Scientist: What part of the target does this binder cover?

Colleague: A mostly greasy surface, built from strands and the loops beside them, with a more polar helix along one edge. The target is limonene-1,2-epoxide hydrolase from Mycobacterium, an enzyme that opens an epoxide ring with water. The binder is a small helical protein, and two of its helices do most of the covering.

Scientist: Here are the sequences we start from.
Target: MPEGVANKSETEQLVLDFIHAAYGQHMNIEAMAALMADDFAWQLHVPLSPVVVGRDAARAELEKHNSLSTGMIEGSEIRTIVSSGDTVVVERIDVNSMNGVTVKFFVTAIFEVRNGTITHWREYWDTSHVARQLGIDPAHMFDPLAGDS
Starting binder: SEGMSLEELEETLRKLEELAREVKARLRRAAEEGPKADRRQTRIDMYLAIVLGELIMTVEFLIAEKKRQ

Structure prediction before any mutation:
Amino acid sequence: MPEGVANKSETEQLVLDFIHAAYGQHMNIEAMAALMADDFAWQLHVPLSPVVVGRDAARAELEKHNSLSTGMIEGSEIRTIVSSGDTVVVERIDVNSMNGVTVKFFVTAIFEVRNGTITHWREYWDTSHVARQLGIDPAHMFDPLAGDS
Amino acid sequence: SEGMSLEELEETLRKLEELAREVKARLRRAAEEGPKADRRQTRIDMYLAIVLGELIMTVEFLIAEKKRQ
């Protein structure tokens, strides 16, 4: 009965490697892409974001998002990592900071793994909680300044 | 007609990308200024960066969908 431990360790380590590539000192899109399946499917926010399908498409979207980020990634804390078969669930807190402004993303991420690559990455987080940290009332999305003047 | 035409979607994408470049430039200047930068403007721009990223991804998806029709 040798297979359960080896599979679990490899699956979780693959996802840990991916997260550390994404949220270490710098986002390393090349290292992330090396861990993606050809048919990799990424959903930045469930259910609001479209699903980006394909490693090349995901790489391009990650480059765009990294470009919009102004180097403000301060760090990421993994709170929970569990797996069942080829599915890995990670709870983490991502912290972005710039100019004394801090925003935290409380994220639950689900990864699916096949043959040593990640086939799916989807994330659940509260957009209203993010908006409130930044002084934006979500009810006033089209007028983000209304709540503070 | 219902929904946006491919031409309207592509024009919307160009406008969103222009706005994203402006937001990125403001955030970059804020990082360079450090504590002197306007923190209220920084909060707004950080939020705009998130929203524009989502909108650009969505419009790109709709353009791809339109081209398959």

Colleague: On the target, the greasy part includes Trp42, Val52, Met98, Val101, Phe105 and Leu134. The polar edge carries Glu61, Lys64, His65 and Ser67, and a loop runs through Phe142, Asp143 and Pro144. The binder's helix 2 lies over much of this, with Met46, Tyr47 and Met57 on greasy residues, while Lys24 on helix 1 reaches Ser67.

Scientist: How firm is any of this?

Colleague: It is all computed, not measured: the structures are predicted, and each call on binding rests on how the interface scores in them. Whether any of these designs really binds is unknown.

Scientist: Take the binder's Val51, on helix 2. How do you rate Val51 to Ala for predicted affinity: positive, negative or null?

Colleague: Negative, most likely, so the starting design stays the best design so far. Val51 has no steady contact with the target here, and the model gives Ala51 no reliable placement. The contacts therefore don't explain the drop. Ala is smaller and less greasy, which may matter, but that is only a guess.

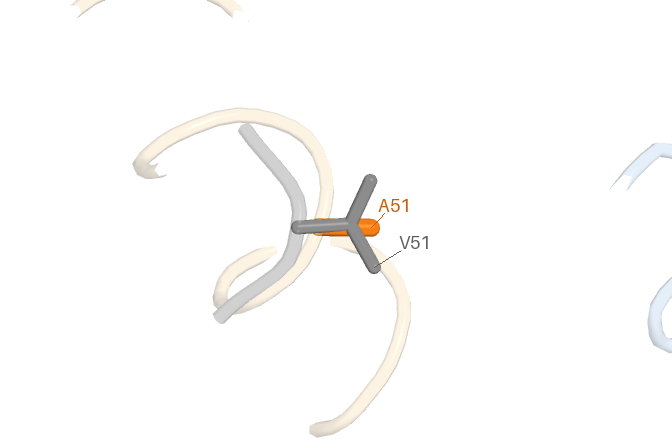
Val51 to Ala, with the old side chain in gray and the new one in orange, laid onto the earlier design's pose; target residues would be blue, but none is close enough to be drawn. Only one of the repeated predictions is pictured each time, with dashes for its possible hydrogen bonds; the text goes by what most predictions agree on, which may be fewer bonds.

Scientist: Further along helix 2 is Leu55. If Leu55 to Lys is made, do you call the result a stronger or a weaker binder?

Colleague: Stronger, by a large predicted margin, and the mutation is carried forward. Leu55 has no steady contact with the target. Lys55 packs against the target's Phe142 and Pro144, and its side chain hydrogen-bonds to the backbone of Phe142. Nearby, the binder's Val51 now touches Phe142 too. A likely reason is that a positive charge suits this loop, where the target's Asp143 is negative.

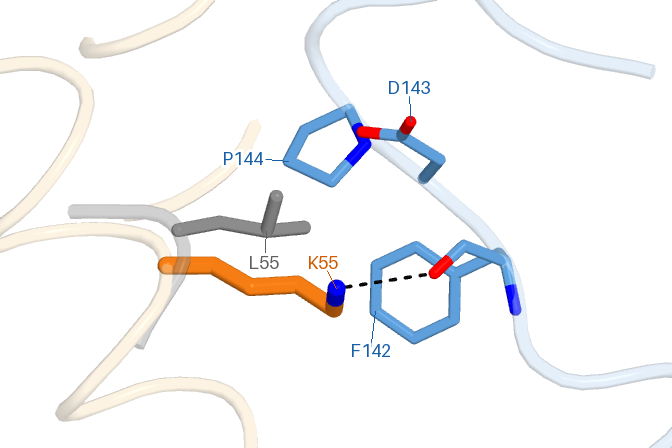
Leu55 to Lys, old side chain gray and new one orange, with the target's Phe142, Asp143 and Pro144.

Scientist: I wonder whether you can tell me if Gly53 to Ile, also on helix 2, makes this a weaker binder of the target.

Colleague: Not weaker; stronger, by the prediction, and it joins Lys55 in the best design so far. Gly53 offers only a hydrogen bond from its backbone to the target's His65. Ile53 gives that up and packs on His65 and Leu68 instead. Lys55 loses its hydrogen bond to Phe142 in this mutant, yet the prediction still improves. Probably the greasy side chain covers surface that Gly, having none, leaves bare.

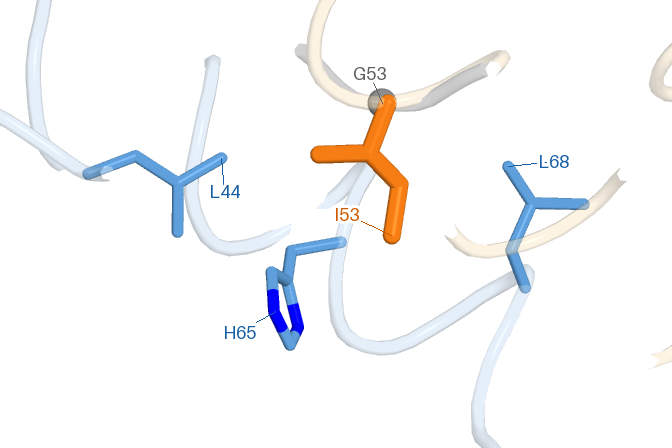
Gly53 to Ile, with the target's Leu44, His65 and Leu68.

Scientist: Now helix 1, at Lys24. Is the Lys24 to Phe mutant a stronger predicted binder than the best design so far?

Colleague: No, far weaker, and the mutation is dropped. Lys24 hydrogen-bonds to the target's Ser67 and packs against it. Phe24 rests on Leu68, Ser69 and Met72, so it finds greasy company but loses the hydrogen bond. Tyr47 also lets go of the target's Ala131 and Leu134. My inference is that this polar spot favors a side chain that can hydrogen-bond.

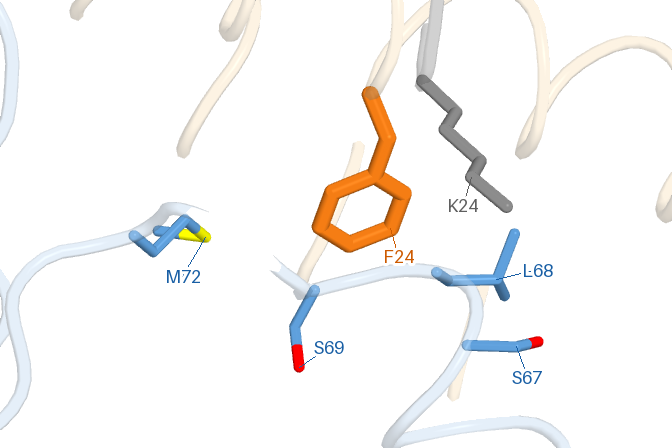
Lys24 to Phe, with the target's Ser67, Leu68, Ser69 and Met72.

Scientist: Back to position 55, which now holds Lys. Is the Lys55 to Arg mutant preferred over the best design so far for engaging the target?

Colleague: Neither is predicted to bind better, so Lys55 stays. Lys55 packs on the target's Pro144 in the current design, and Arg55 does the same. Both side chains are long and positively charged, which probably explains why the swap matters so little.

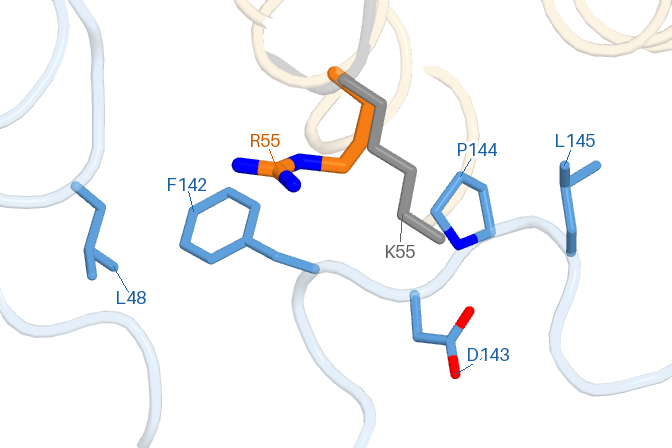
Lys55 to Arg, with the target's Leu48, Phe142, Asp143, Pro144 and Leu145.

Scientist: And the opposite charge there? Rate Lys55 to Glu as positive, negative or null for affinity.

Colleague: Negative, by the prediction, and Lys55 stays. The contacts alone don't show why: Glu55 still packs on the target's Pro144 and adds Phe142. Charge is the likelier reason, since Glu is negative and so is the target's Asp143 close by.

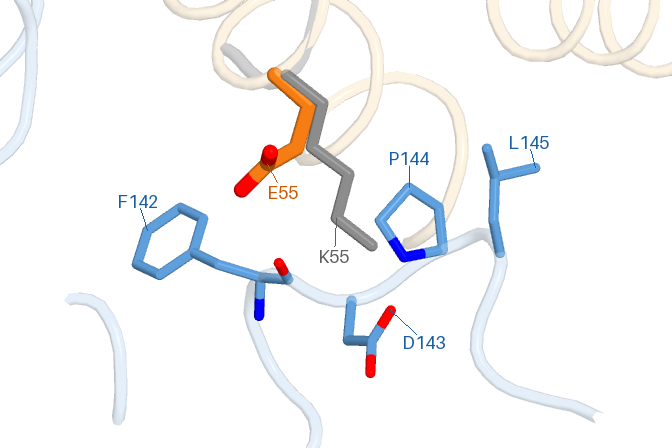
Lys55 to Glu, with the target's Phe142, Asp143, Pro144 and Leu145.

Scientist: Near the start of helix 2 is Arg43. If Arg43 to Trp is made, is the result a stronger or a weaker binder?

Colleague: Weaker, and by a wide predicted margin; Arg43 is kept. Arg43 packs on the target's Val101 and Leu134. Trp43 has no trustworthy position in the model, so its contacts can't be read. Trp is bulky and uncharged, and this spot may suit neither trait.

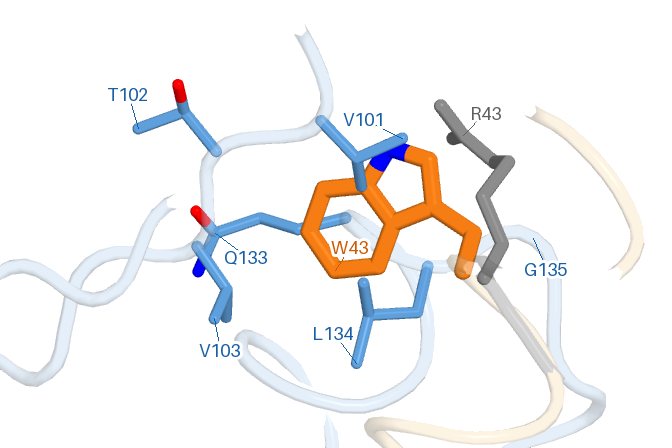
Arg43 to Trp, laid onto the earlier design's pose, with the target's Val101, Thr102, Val103, Gln133, Leu134 and Gly135.

Scientist: Toward the far end of helix 2 sits Glu60. Does Glu60 to Ile make this a weaker binder of the target?

Colleague: Yes, a much weaker one, as predicted, so Glu60 remains. Glu60 forms a salt bridge with the target's Lys64, although the target's Glu61, of like charge, is also close. The model places Ile60 too uncertainly to list contacts. Whatever its position, Ile has no charge to pair with Lys64, and that is the plainest reason.

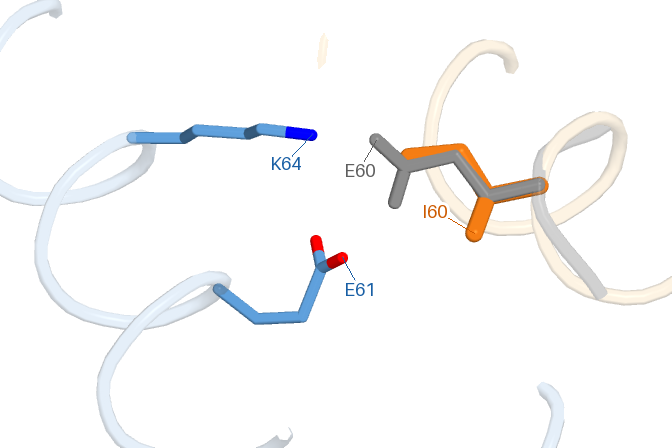
Glu60 to Ile, laid onto the earlier design's pose, with the target's Glu61 and Lys64.

Scientist: Position 53 now holds Ile. Is the Ile53 to Tyr mutant a stronger predicted binder than the best design so far?

Colleague: No, it is far weaker, and Ile53 stays. That is surprising from the contacts. Ile53 packs on the target's His65 and Leu68. Tyr53 gives up Leu68 but keeps His65, adds Trp42, Leu44, Glu61 and Lys64, and hydrogen-bonds through its side chain to the backbone of Glu61. Elsewhere, Ala20 loses Leu68 and Met57 loses Leu44. Tyr may simply be too large here, but the contacts don't settle it.

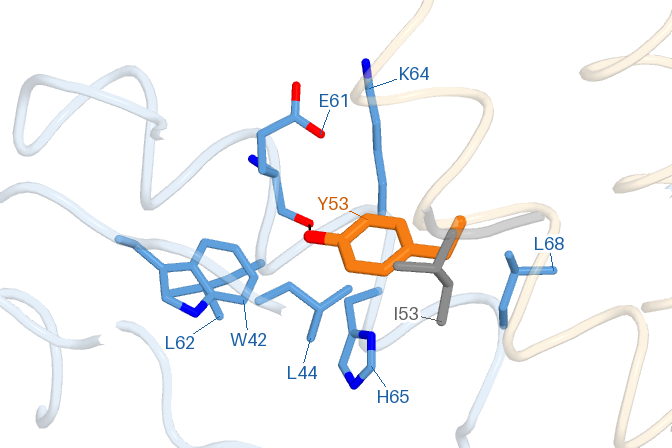
Ile53 to Tyr, with the target's Trp42, Leu44, Glu61, Leu62, Lys64, His65 and Leu68.

Scientist: On helix 1, Ala31. Is the Ala31 to Asn mutant preferred over the best design so far?

Colleague: No preference either way: the two are predicted to bind about equally, and Ala31 is kept. Ala31 makes only light contact with the target's Met98 and Asn99, and Asn31 packs on Met98. Around it, Thr42 gains a hydrogen bond to Asn99 while Ala30 loses one from its backbone to the same residue. Those shifts may roughly cancel.

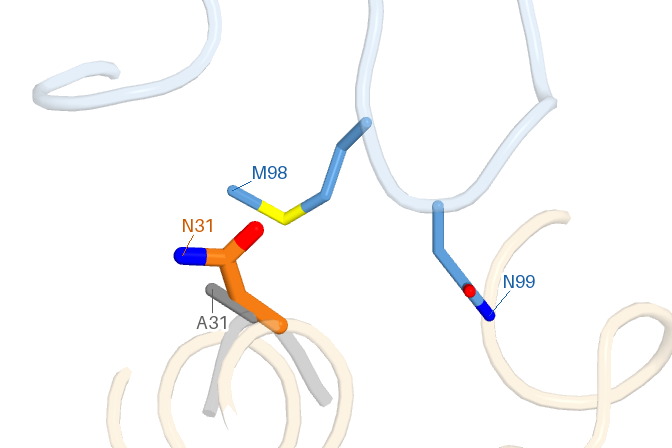
Ala31 to Asn, with the target's Met98 and Asn99.

Scientist: Arg43 again, this time to a small polar residue. Rate Arg43 to Asn: positive, negative or null?

Colleague: Negative for predicted affinity, and Arg43 stays. Asn43 still packs on the target's Leu134 but no longer on Val101, and Thr42 beside it loses Val101 as well. Asn is shorter than Arg and uncharged, so it probably covers less of this surface.

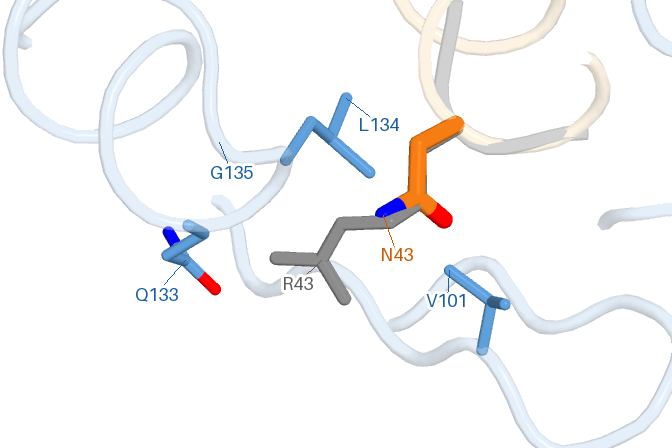
Arg43 to Asn, with the target's Val101, Gln133, Leu134 and Gly135.

Scientist: Next to it is Thr42. With Thr42 to Leu, do you expect a stronger or a weaker binder?

Colleague: Stronger, the prediction says, and Leu42 is carried forward with Ile53 and Lys55. Thr42 packs on the target's Met98 and Val101; Leu42 keeps both and adds Asn99. On helix 1, Leu16 and Leu19 now reach Phe142, although Arg39 loses Val101. The likely reason is that Leu is larger and greasier than Thr, which suits Met98 and Val101.

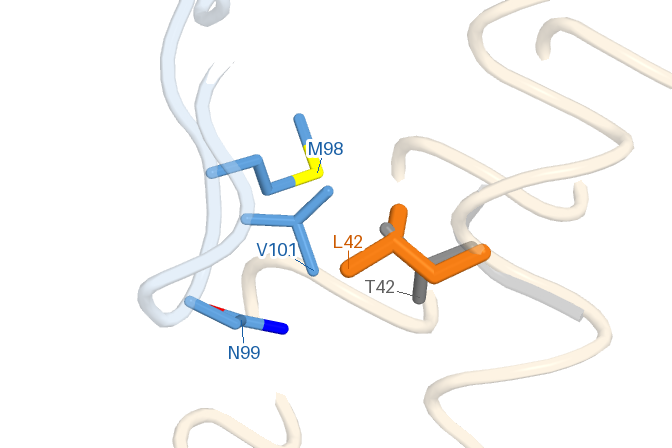
Thr42 to Leu, with the target's Met98, Asn99 and Val101.

Scientist: Does Glu54 to Phe, on helix 2, make this a weaker binder of the target?

Colleague: Not weaker, just equivalent by the prediction, so Glu54 stays. Glu54 packs on the target's Ser49. Phe54 keeps that and spreads over Leu44, His45, Leu48, Trp125 and Phe142. Meanwhile Leu16 and Leu19 on helix 1 lose their hold on Phe142, which may offset the gain.

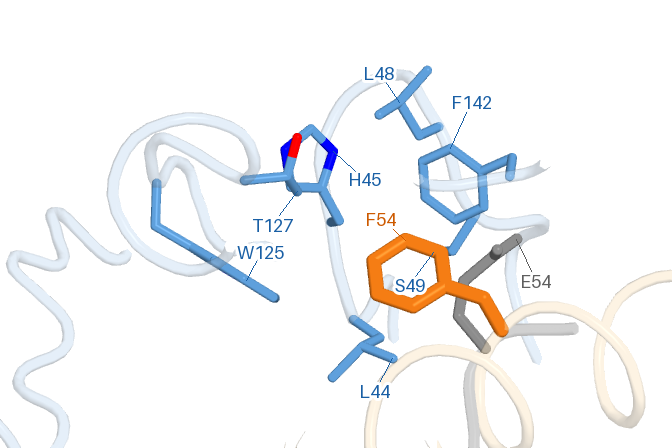
Glu54 to Phe, with the target's Leu44, His45, Leu48, Ser49, Trp125, Thr127 and Phe142.

Scientist: Is the Ala31 to His mutant a stronger binder than the best design so far?

Colleague: No, equivalent, as far as the prediction can tell, and Ala31 is kept. Ala31 packs on the target's Met98. His31 does too, and adds Gly71, while Ala20 loses Leu68. One contact comes and another goes, which fits a level result.

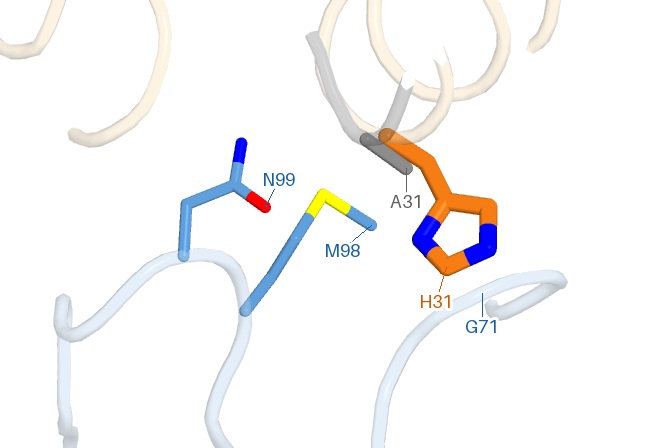
Ala31 to His, with the target's Gly71, Met98 and Asn99.

Scientist: Arg39 sits at the start of helix 2. Is Arg39 to Lys preferred for engaging the target?

Colleague: No; neither version is predicted to bind better, and Arg39 stays. Arg39 only grazes the target's Asn99, Gly100 and Val101. The side chain of Lys39 hydrogen-bonds to the backbone of Asn99, but farther off Lys55 loses its salt bridge with Asp143. The positive charge at 39 is unchanged, so a small effect is reasonable.

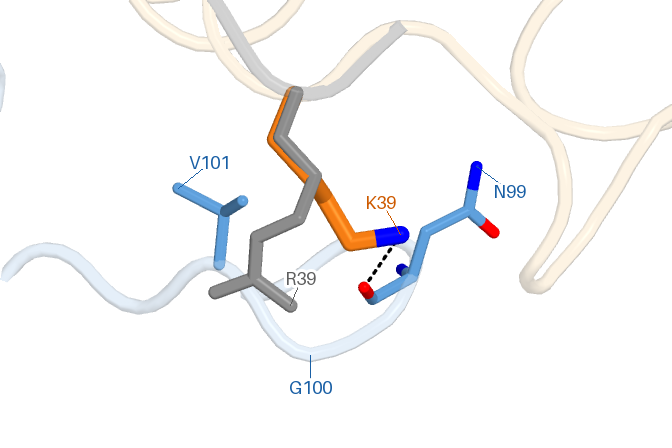
Arg39 to Lys, with the target's Asn99, Gly100 and Val101.

Scientist: How do you rate Arg43 to Phe for affinity: positive, negative or null?

Colleague: Negative, and strongly so in the prediction; Arg43 stays. Phe43 packs on the same target residues as Arg43, Val101 and Leu134, so the local contacts don't account for the fall. Leu16, Tyr47 and Leu52 all lose contacts with Phe142 elsewhere. Phe also lacks Arg's positive charge, which may count here.

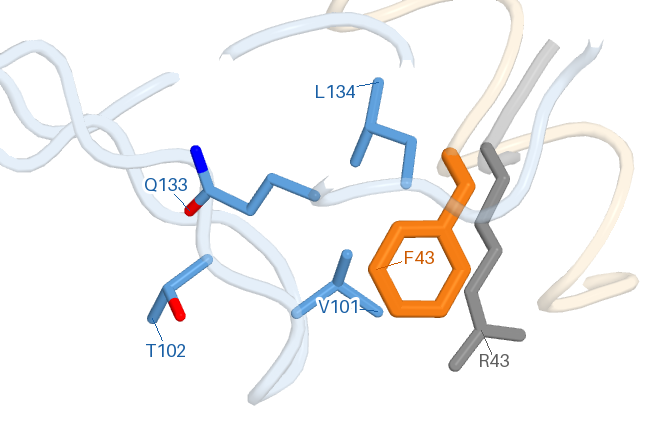
Arg43 to Phe, with the target's Val101, Thr102, Gln133 and Leu134.

Scientist: If Ile50 to Ala is made, in the middle of helix 2, is the binder stronger or weaker?

Colleague: Neither; it is predicted to be comparable, and Ile50 is kept. Ile50 packs on the target's Phe105 and Trp125, and the smaller Ala50 keeps only Phe105. Other contacts shift both ways: Ile53 gains Lys64, while Tyr47 loses Leu134. The local loss seems to cost little.

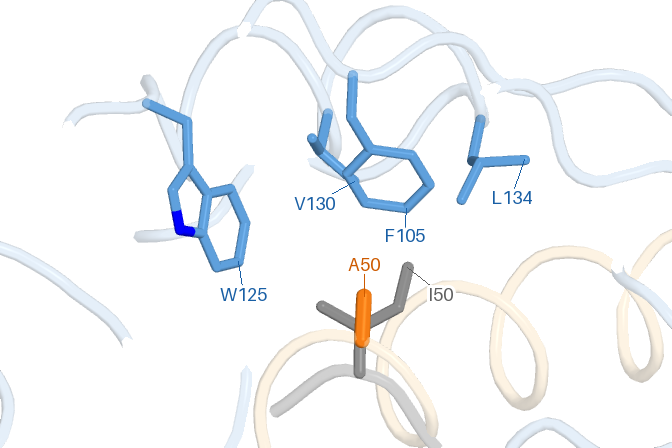
Ile50 to Ala, with the target's Phe105, Trp125, Val130 and Leu134.

Scientist: And does Lys24 to Trp make this a weaker binder of the target?

Colleague: Yes, a far weaker binder in the prediction, so Lys24 stays. Trp24 packs on the target's Ser67 and Leu68 but loses the hydrogen bond to Ser67. Leu16 and Leu19 also come away from Phe142. As with Phe24, the added greasy surface doesn't seem to make up for the lost polar contact.

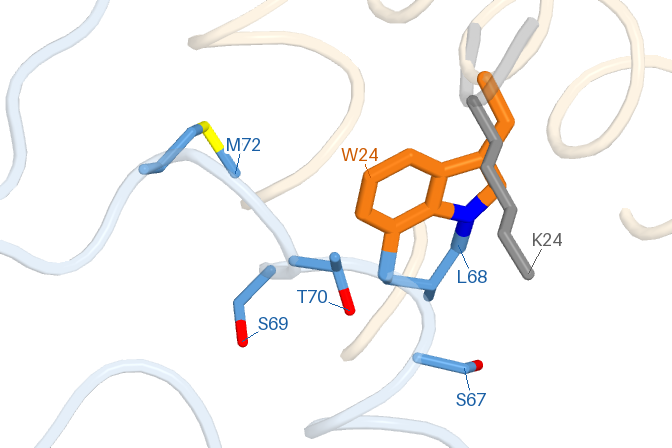
Lys24 to Trp, with the target's Ser67, Leu68, Ser69, Thr70 and Met72.

Scientist: So which design ends up best?

Colleague: The one carrying Thr42 to Leu, Gly53 to Ile and Leu55 to Lys. It is predicted to bind far better than the starting design.
Final binder: SEGMSLEELEETLRKLEELAREVKARLRRAAEEGPKADRRQLRIDMYLAIVLIEKIMTVEFLIAEKKRQ

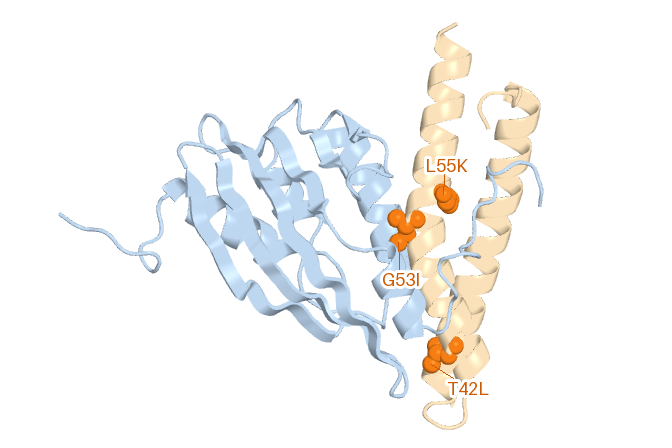
The whole final complex, target pale blue and binder pale orange, with the side chains that differ from the start as orange spheres.

Scientist: What does this target want from a binder, then?

Colleague: The predictions favor greasy side chains over the greasy surface and charged or polar ones at its edges. In the final model, Leu42, Met46, Tyr47 and Met57 cover much of the greasy part. At 42, Leu does better than Thr. At 53, Ile does better than both Gly and Tyr, so a mid-sized greasy side chain looks best.

Scientist: And the charged positions?

Colleague: Position 55 wants a long positive side chain: Lys and Arg come out level, while Leu and Glu do worse. In the final model Lys55 pairs with the target's Asp143. Keep Lys24 near Ser67 and Glu60 near Lys64. Keep Arg43 too, since Trp, Phe and Asn all do worse there, though the contacts don't fully say why.

Scientist: What should be avoided?

Colleague: Aromatic residues at 24 and 43, Tyr at 53, a negative charge at 55, and Ile at 60. Trimming Val51 to Ala also looks unwise, for reasons that remain unclear. Positions 31, 39, 50 and 54 tolerate the mutations described here. The broader lesson is that more contacts need not mean a better prediction: Tyr53 gains several and still falls far behind.